A tryptophan on one of the target's helices, joined by a tyrosine and several aliphatic side chains, gives this site a distinctly greasy patch. The target is a polymerase nucleotidyl transferase domain-containing protein from the Bacteroidota/Chlorobiota group, and the binder is a nanobody. All structures here are computed, and each substitution's effect is inferred from the modelled interface rather than measured.

Target sequence: MNSKEKHIIALIKSKIQGKNPEADIILFGSHARGNANNDSDWDILILLKSSDVSRKLEQEYRHELFDVELETGEPISTFVFSKTDWETNHSVTPLYYNISREGIRI

Starting nanobody: EVQLVESGGGLVQTGGSLRLSCTASGSTVPFNLDGWYRQVPGTQYELVAGITVFGTTEYEDSVKGRFTISRDNAKNTLYLQMNSLKPEDTGMYYCAGRSVFEPGLSWGQGTQVTVSS

Folding the sequences together gives this model.
């Protein structure tokens, strides 16, 4: 078990839960599947209970994870949606299907 | 290192009900409980009921309408409510899940369900 990986998860959780304790944080992609390499992004989906996620609100969450990227040197790809919008308007997308199969709540 | 412990199996008559539970413990990294599988002797494992990270459920055709899967993330526990049980449901039932950073499923030891006619 890589202690750097545990640290990165802890930082991501701390940043997002500190901002919004009710946010769902889901790791997906190669790190969730167990086949990441040195060039792999950390793929993070954040689902919020808010009925509307503005561009400004999305950027606030991206900023929190950019701080983690700066601290750890690990690239992070951040996706932010309201949970309601995710389930009603995105459920037919390839992204939704991929995360439904491999995502792990952190 | 993660331990999955199933419980709630047993002997029940046709038409009866059972509620299976599976608790995950001992994980040092995030772990997601994915579903229930069963094995009838001499056959391969089959998915009985699954639940995605988003909470979306799926069921094997023969159990639709009779079985209900649910998950309590706060308790790291997965449930299977089995109603209107039939002798064909007899088998060993296993819960399964996934850890971050590791490919493949982790499995419990199983709990026996026996439905008498």

Numbering runs sequentially along each chain, without an antibody scheme. Each step modifies the running best and is compared with it.

## Step 1: N32Q

With N32Q in CDR1, the modelled interface improves. The binder's Asn32 rests against target Ile104. Glutamine keeps that contact and adds a hydrogen bond to the backbone of target Arg105, plausibly helped by its longer reach. It joins the running best.

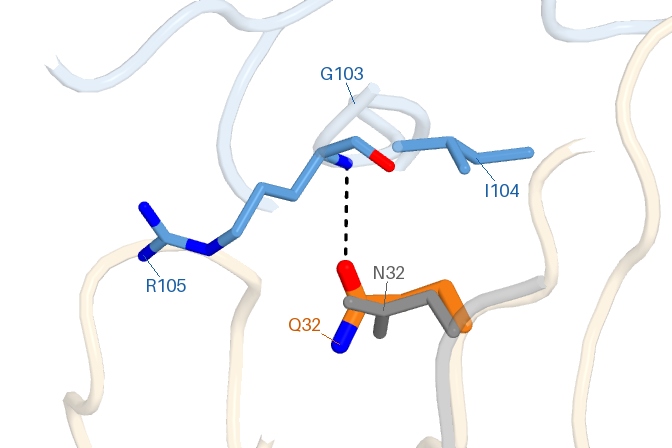
N32Q near target Gly103, Ile104 and Arg105, with the old side chain gray, the new one orange and target residues blue. These views use one predicted model apiece and draw its polar contacts as dashes; the text counts only contacts that most of the models share.

## Step 2: V100I

V100I in CDR3 brings a predicted loss. Isoleucine keeps valine's contacts with target Leu27 and Ile104 and also reaches Ile9, but the binder's Thr28 and Val29 both lose target Lys6. The local gain may come at CDR1's expense, and valine stays.

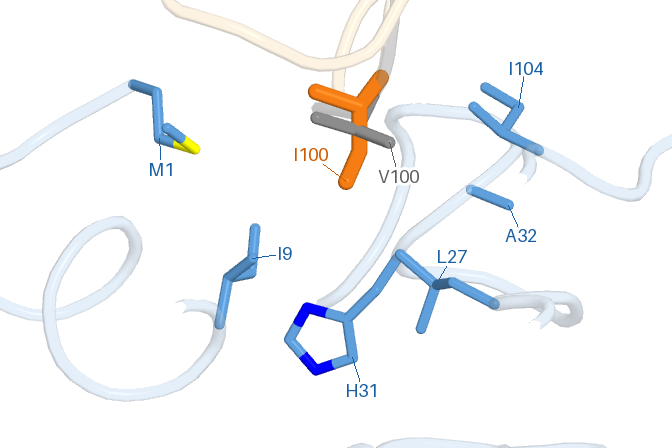
V100I among target Met1, Ile9, Leu27 and Ile104.

## Step 3: V29R, V53S, F54S, P103S

Together, V29R, V53S, F54S and P103S are predicted to destabilize the complex severely. The model cannot place this variant reliably. The binder's Phe54 normally nestles among target Ile26, Leu45, Leu47, Trp86, Tyr96, Ile99 and Ser100, with Val53 alongside. Two small polar serines probably cover this patch poorly, though the other substitutions may contribute.

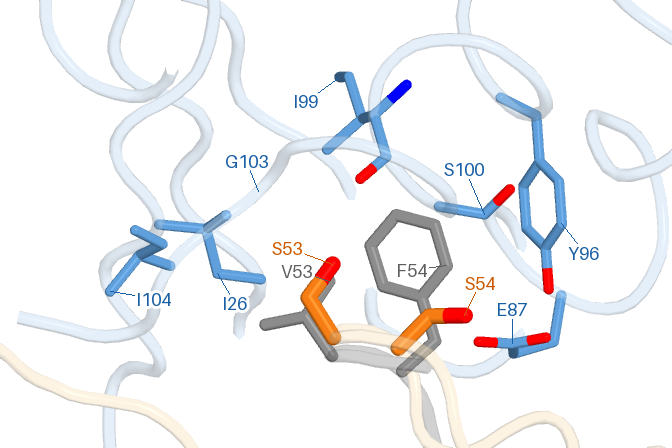
F54S and V53S, laid onto the earlier pose, near target Ile26, Tyr96, Ile99 and Ile104.

## Step 4: V29D, T56W, F101S

Combining V29D, T56W and F101S is predicted to boost binding. In CDR3, Ser101 gives up phenylalanine's packing on target Glu5, Ile9, His31 and Trp42, but hydrogen-bonds to Glu5 and retains the backbone bond with His31. The binder's Val100 now reaches target Met1 and Ile9.

In CDR2, Trp56 keeps threonine's hydrogen bond to target Tyr96 and adds one to Glu87. In CDR1, Asp29 touches target Met1 but no longer packs on Lys6. All three carry forward, with the credit shared.

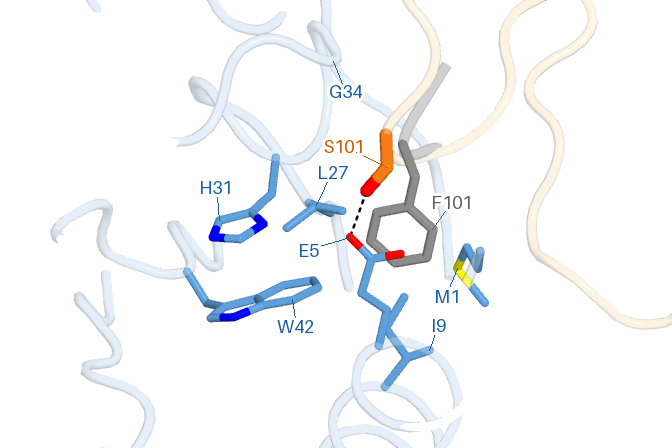
F101S beside target Glu5, Ile9, His31 and Trp42.

## Step 5: S101P

S101P produces a large predicted loss. No dependable pose emerges. Proline has neither a hydroxyl for target Glu5 nor a backbone NH, and its rigid ring may disrupt the main-chain pairing with target His31. Serine remains.

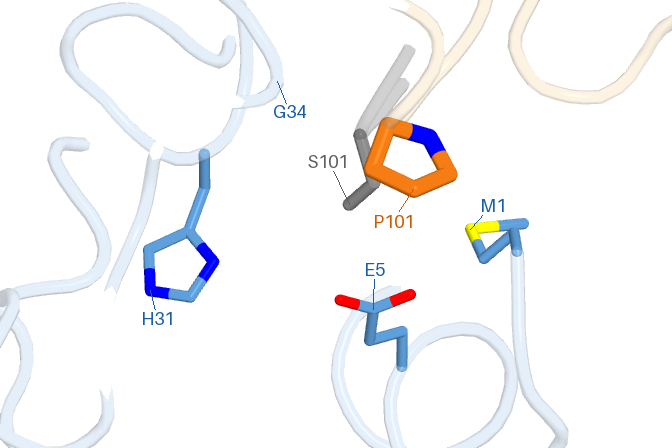
S101P near target Met1, Glu5, His31 and Gly34.

## Step 6: E58K, V100I, E102V

After E58K, V100I and E102V, the modelled interface deteriorates sharply. Neither the binder's Lys58 nor its Val102 holds a steady contact, while Ile100 loses target Ile9 and Ile104. Ser101 trades its bonds to target Glu5 and His31 for one to the Met1 backbone, suggesting that CDR3 has slipped.

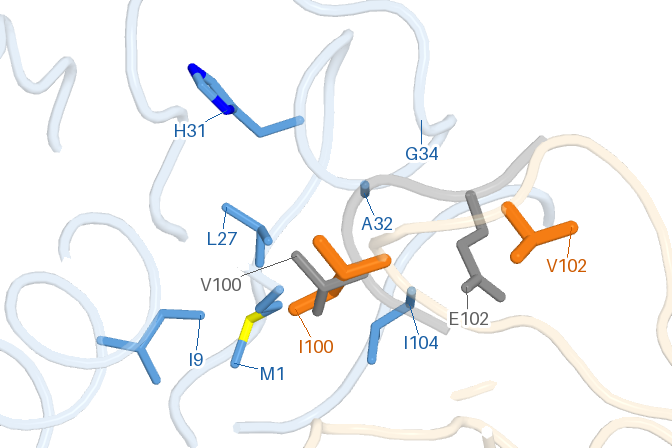
V100I and E102V near target Ile9, Leu27, His31 and Gly34.

## Step 7: D29F, Q32N, W56S, V100I

The set D29F, Q32N, W56S and V100I is predicted to diminish binding greatly. The binder's Phe29 still touches target Met1, and Asn32 manages the Arg105 backbone bond, so that bond does not strictly require glutamine. However, Ser56 lacks tryptophan's bonds to target Glu87 and Tyr96, Ile100 misses Ile9, and Ser101 releases Glu5. The damage spans all three loops.

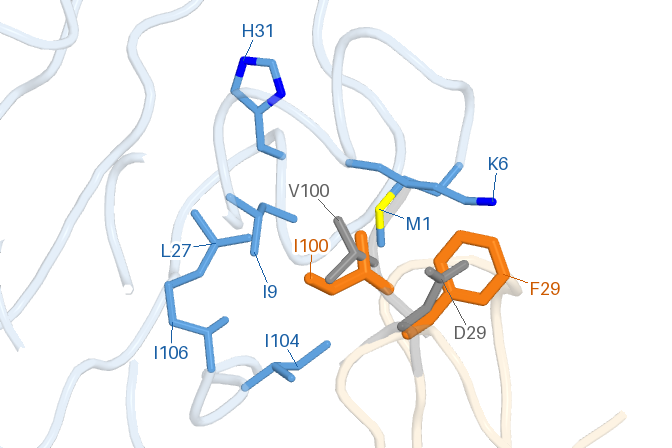
V100I and D29F near target Met1, Lys6, Ile9 and Leu27.

## Step 8: V100I

V100I alone, now in the design from step 4, gives a large predicted loss. The binder's Ile100 drops target Ile9, and Ser101 again abandons Glu5 and His31 for the Met1 backbone. In this setting, one extra methylene seems enough to displace the neighbouring hydrogen bonds.

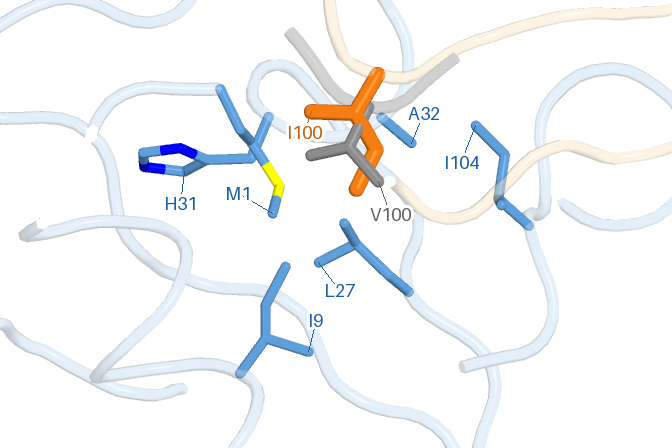
V100I beside target Met1, Ile9, Leu27 and His31.

## Step 9: Q32L, T52L, V100I, P103D

Q32L, T52L, V100I and P103D are predicted to destabilize the complex markedly. The pose is too uncertain to read. Leucine cannot make the side-chain hydrogen bonds available to the binder's Gln32, and the substitutions at Thr52 and Pro103 alter residues that lie against target Ser100 and Gly34, respectively. No single cause stands out.

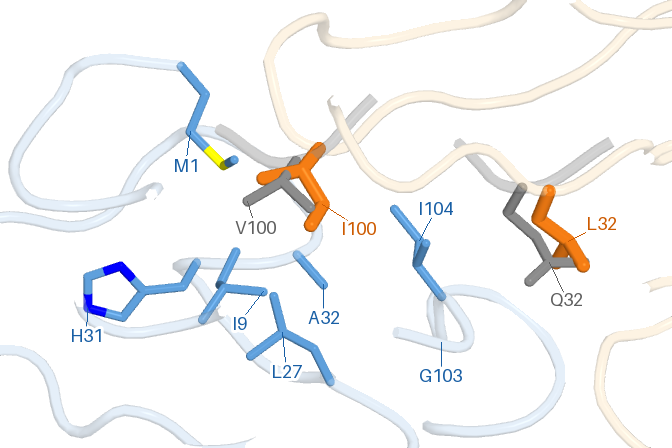
V100I and Q32L near target Ile9, Leu27, Gly103 and Ile104.

## Step 10: F54M, S101K, P103E

With F54M, S101K and P103E, the predicted loss is large. The binder's Lys101 forms a salt bridge with target Glu5 and keeps the His31 backbone bond. But Met54 misses target Leu45, Leu47 and Ser100, and Glu103 only grazes the Gly34 loop where proline sat. An attractive charge pair apparently cannot offset the thinner packing.

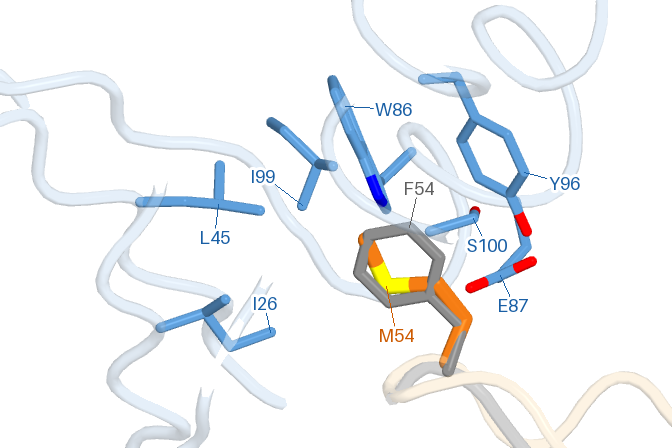
F54M among target Ile26, Leu45, Trp86, Tyr96 and Ile99.

## Step 11: F54V

F54V is predicted to diminish binding drastically. Of phenylalanine's target partners, valine retains only Tyr96. The binder's Val53 also loses its backbone bond to target Arg105, and Trp56 its bonds to Glu87 and Tyr96. This isolated change suggests that the ring both fills the pocket and positions the rest of CDR2.

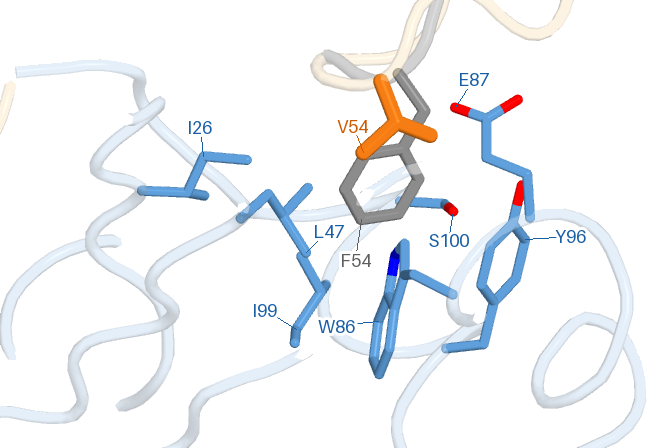
F54V facing target Ile26, Leu47, Trp86 and Tyr96.

## Step 12: T52I, V53L, F54Y

Under T52I, V53L and F54Y, the modelled interface deteriorates badly. These CDR2 changes look conservative, yet leave no trustworthy pose. Tyrosine may push a hydroxyl into the nonpolar pocket, or its enlarged neighbours may crowd target Ser100 and Ile26. The running best keeps its loop.

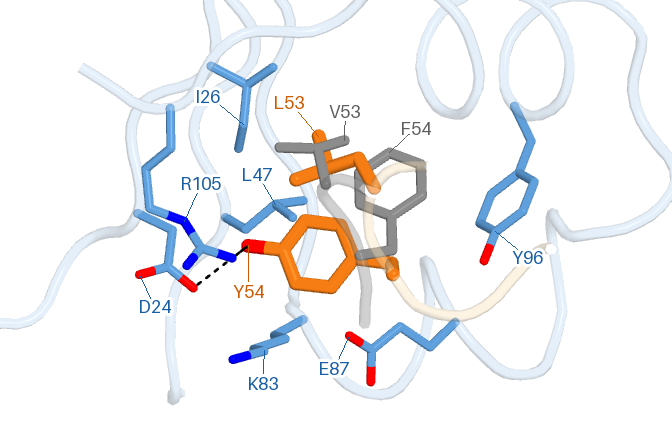
F54Y and V53L near target Ile26, Leu47, Glu87 and Tyr96.

## Step 13: F31I, S99K, V100I, E102V

F31I, S99K, V100I and E102V yield a predicted gain. This time the binder's Ile100 holds target Met1, Ile9, Leu27 and Ile104 together, and Ser101 keeps its bonds. Binder positions 31, 99 and 102 only brush the target before and after, so the contacts do not explain the gain. Ile31 or Lys99, both absent in step 6, may help the loops accommodate isoleucine. All four are kept.

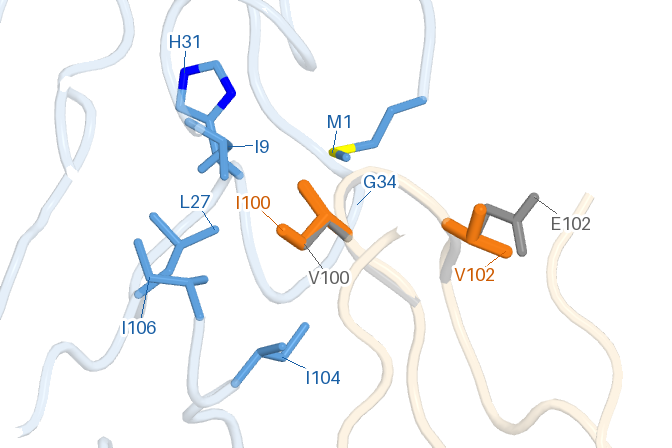
V100I and E102V near target Met1, Ile9, Leu27 and Ile104.

## Step 14: P30Q, R98T, V102D

P30Q, R98T and V102D are predicted to destabilize the complex substantially. The model finds no convincing placement. In the running best, Pro30 lies on target Ile106, and Arg98 hydrogen-bonds to the backbone of target Glu102 and Gly103. Threonine is probably too short to do the same, though it is not tested alone.

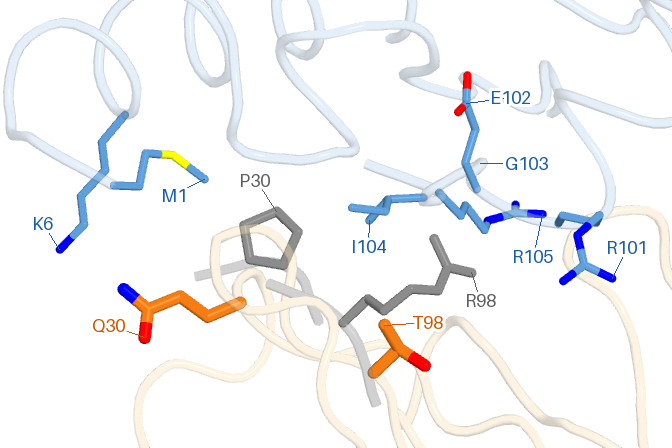
R98T and P30Q near target Lys6, Glu102, Gly103 and Ile104.

## Step 15: I100L

I100L is predicted to diminish binding. Leucine retains target Met1, Ile9 and Leu27 but loses Ile104. The two side chains are isomers, so the branch position probably matters here, and isoleucine stays.

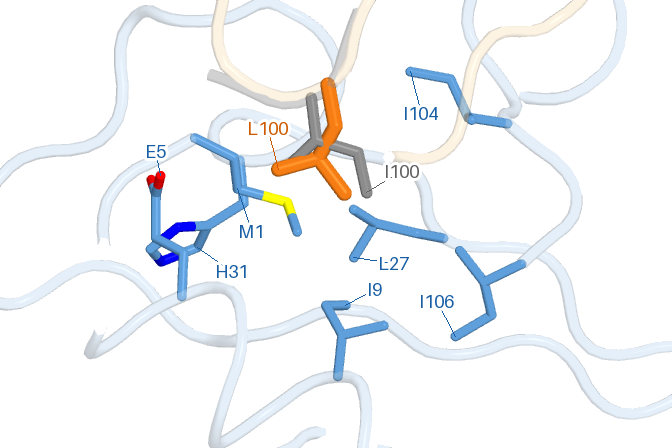
I100L among target Met1, Ile9, Leu27 and Ile104.

## Step 16: P30V, R98I, S101T

P30V, R98I and S101T lead to a steep predicted loss. The variant has no well-defined pose. Isoleucine cannot supply the side-chain hydrogen bonds of the binder's Arg98, while the other two substitutions add branching near target Ile106 and His31. Any of these could contribute.

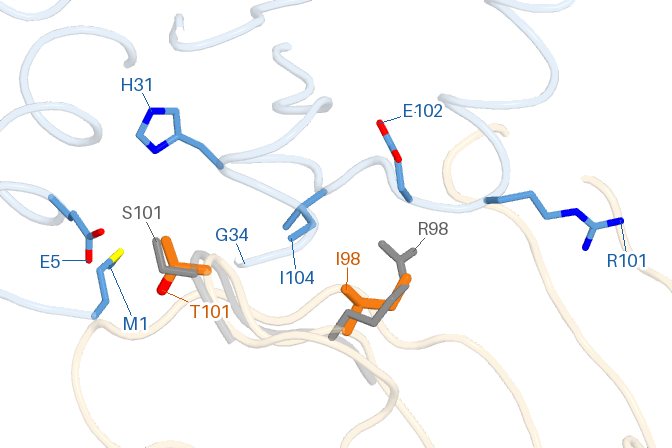
S101T and R98I near target Glu5, His31, Glu102 and Ile104.

## Step 17: R98N

With R98N, the modelled interface deteriorates greatly. The binder's Asn98 touches target Ile104 but loses both backbone bonds, to target Glu102 and Gly103. Polarity alone seems insufficient: arginine's length and guanidinium group likely suit the carbonyls at the end of this helix.

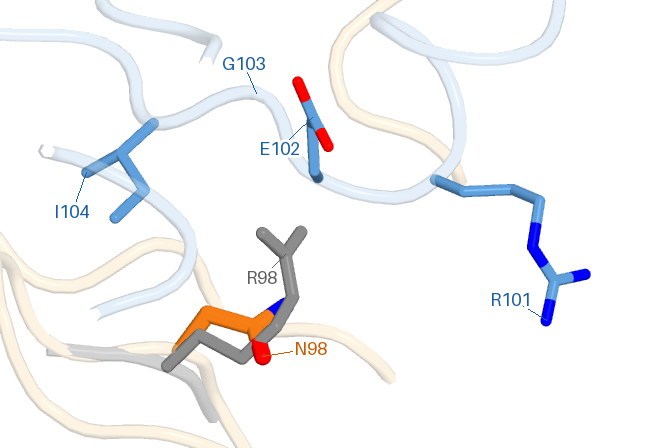
R98N beside target Arg101, Glu102, Gly103 and Ile104.

## Step 18: D29G, P30I, F54R, S101F

D29G, P30I, F54R and S101F result in a heavy predicted loss. The binding geometry is unresolved. Glycine removes the salt bridge that the binder's Asp29 now makes with target Lys6, phenylalanine removes Ser101's hydroxyl, and Arg54 would bring charge into the greasy pocket. None is adopted.

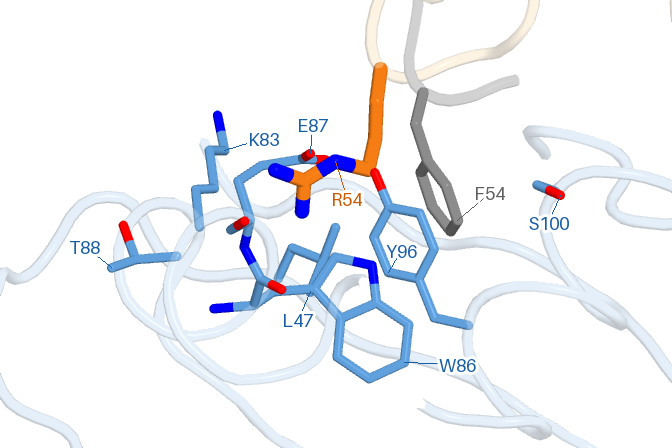
F54R, laid onto the earlier pose, near target Leu47, Trp86, Glu87 and Tyr96.

## What the target wants

The best design comes from step 13 and carries V29D, F31I, N32Q, T56W, S99K, V100I, F101S and E102V. Its modelled interface is confident and far better than the starting one.

Final nanobody: EVQLVESGGGLVQTGGSLRLSCTASGSTDPIQLDGWYRQVPGTQYELVAGITVFGWTEYEDSVKGRFTISRDNAKNTLYLQMNSLKPEDTGMYYCAGRKISVPGLSWGQGTQVTVSS

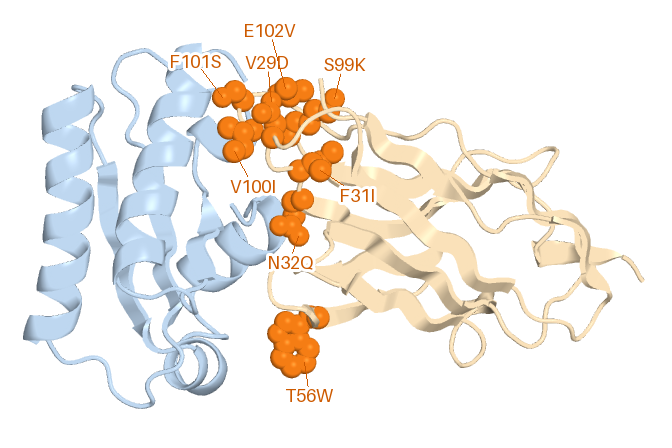
The final complex, with the target pale blue, the binder pale orange and side chains that differ from the start as orange spheres.

The predictions favor two anchors on the binder: Phe54, filling the pocket around target Trp86 and Tyr96, and Arg98, reaching the backbone of target Glu102 and Gly103. Shrinking either on its own brings a large predicted loss.

Around them, the models favor polar partners: Gln32 for the target's Arg105 backbone, and Ser101 for its Glu5 and His31. Trp56 bonding to target Glu87 and Tyr96, and Asp29 pairing with target Lys6, also fit, though neither is tested alone. Binder position 100 suits a β-branched hydrophobic residue against target Leu27 and Ile104, with isoleucine favored only alongside its step 13 companions.

The predictions argue against proline at binder position 101, leucine at 100, and any added bulk that pulls CDR3 away from target Glu5 and His31.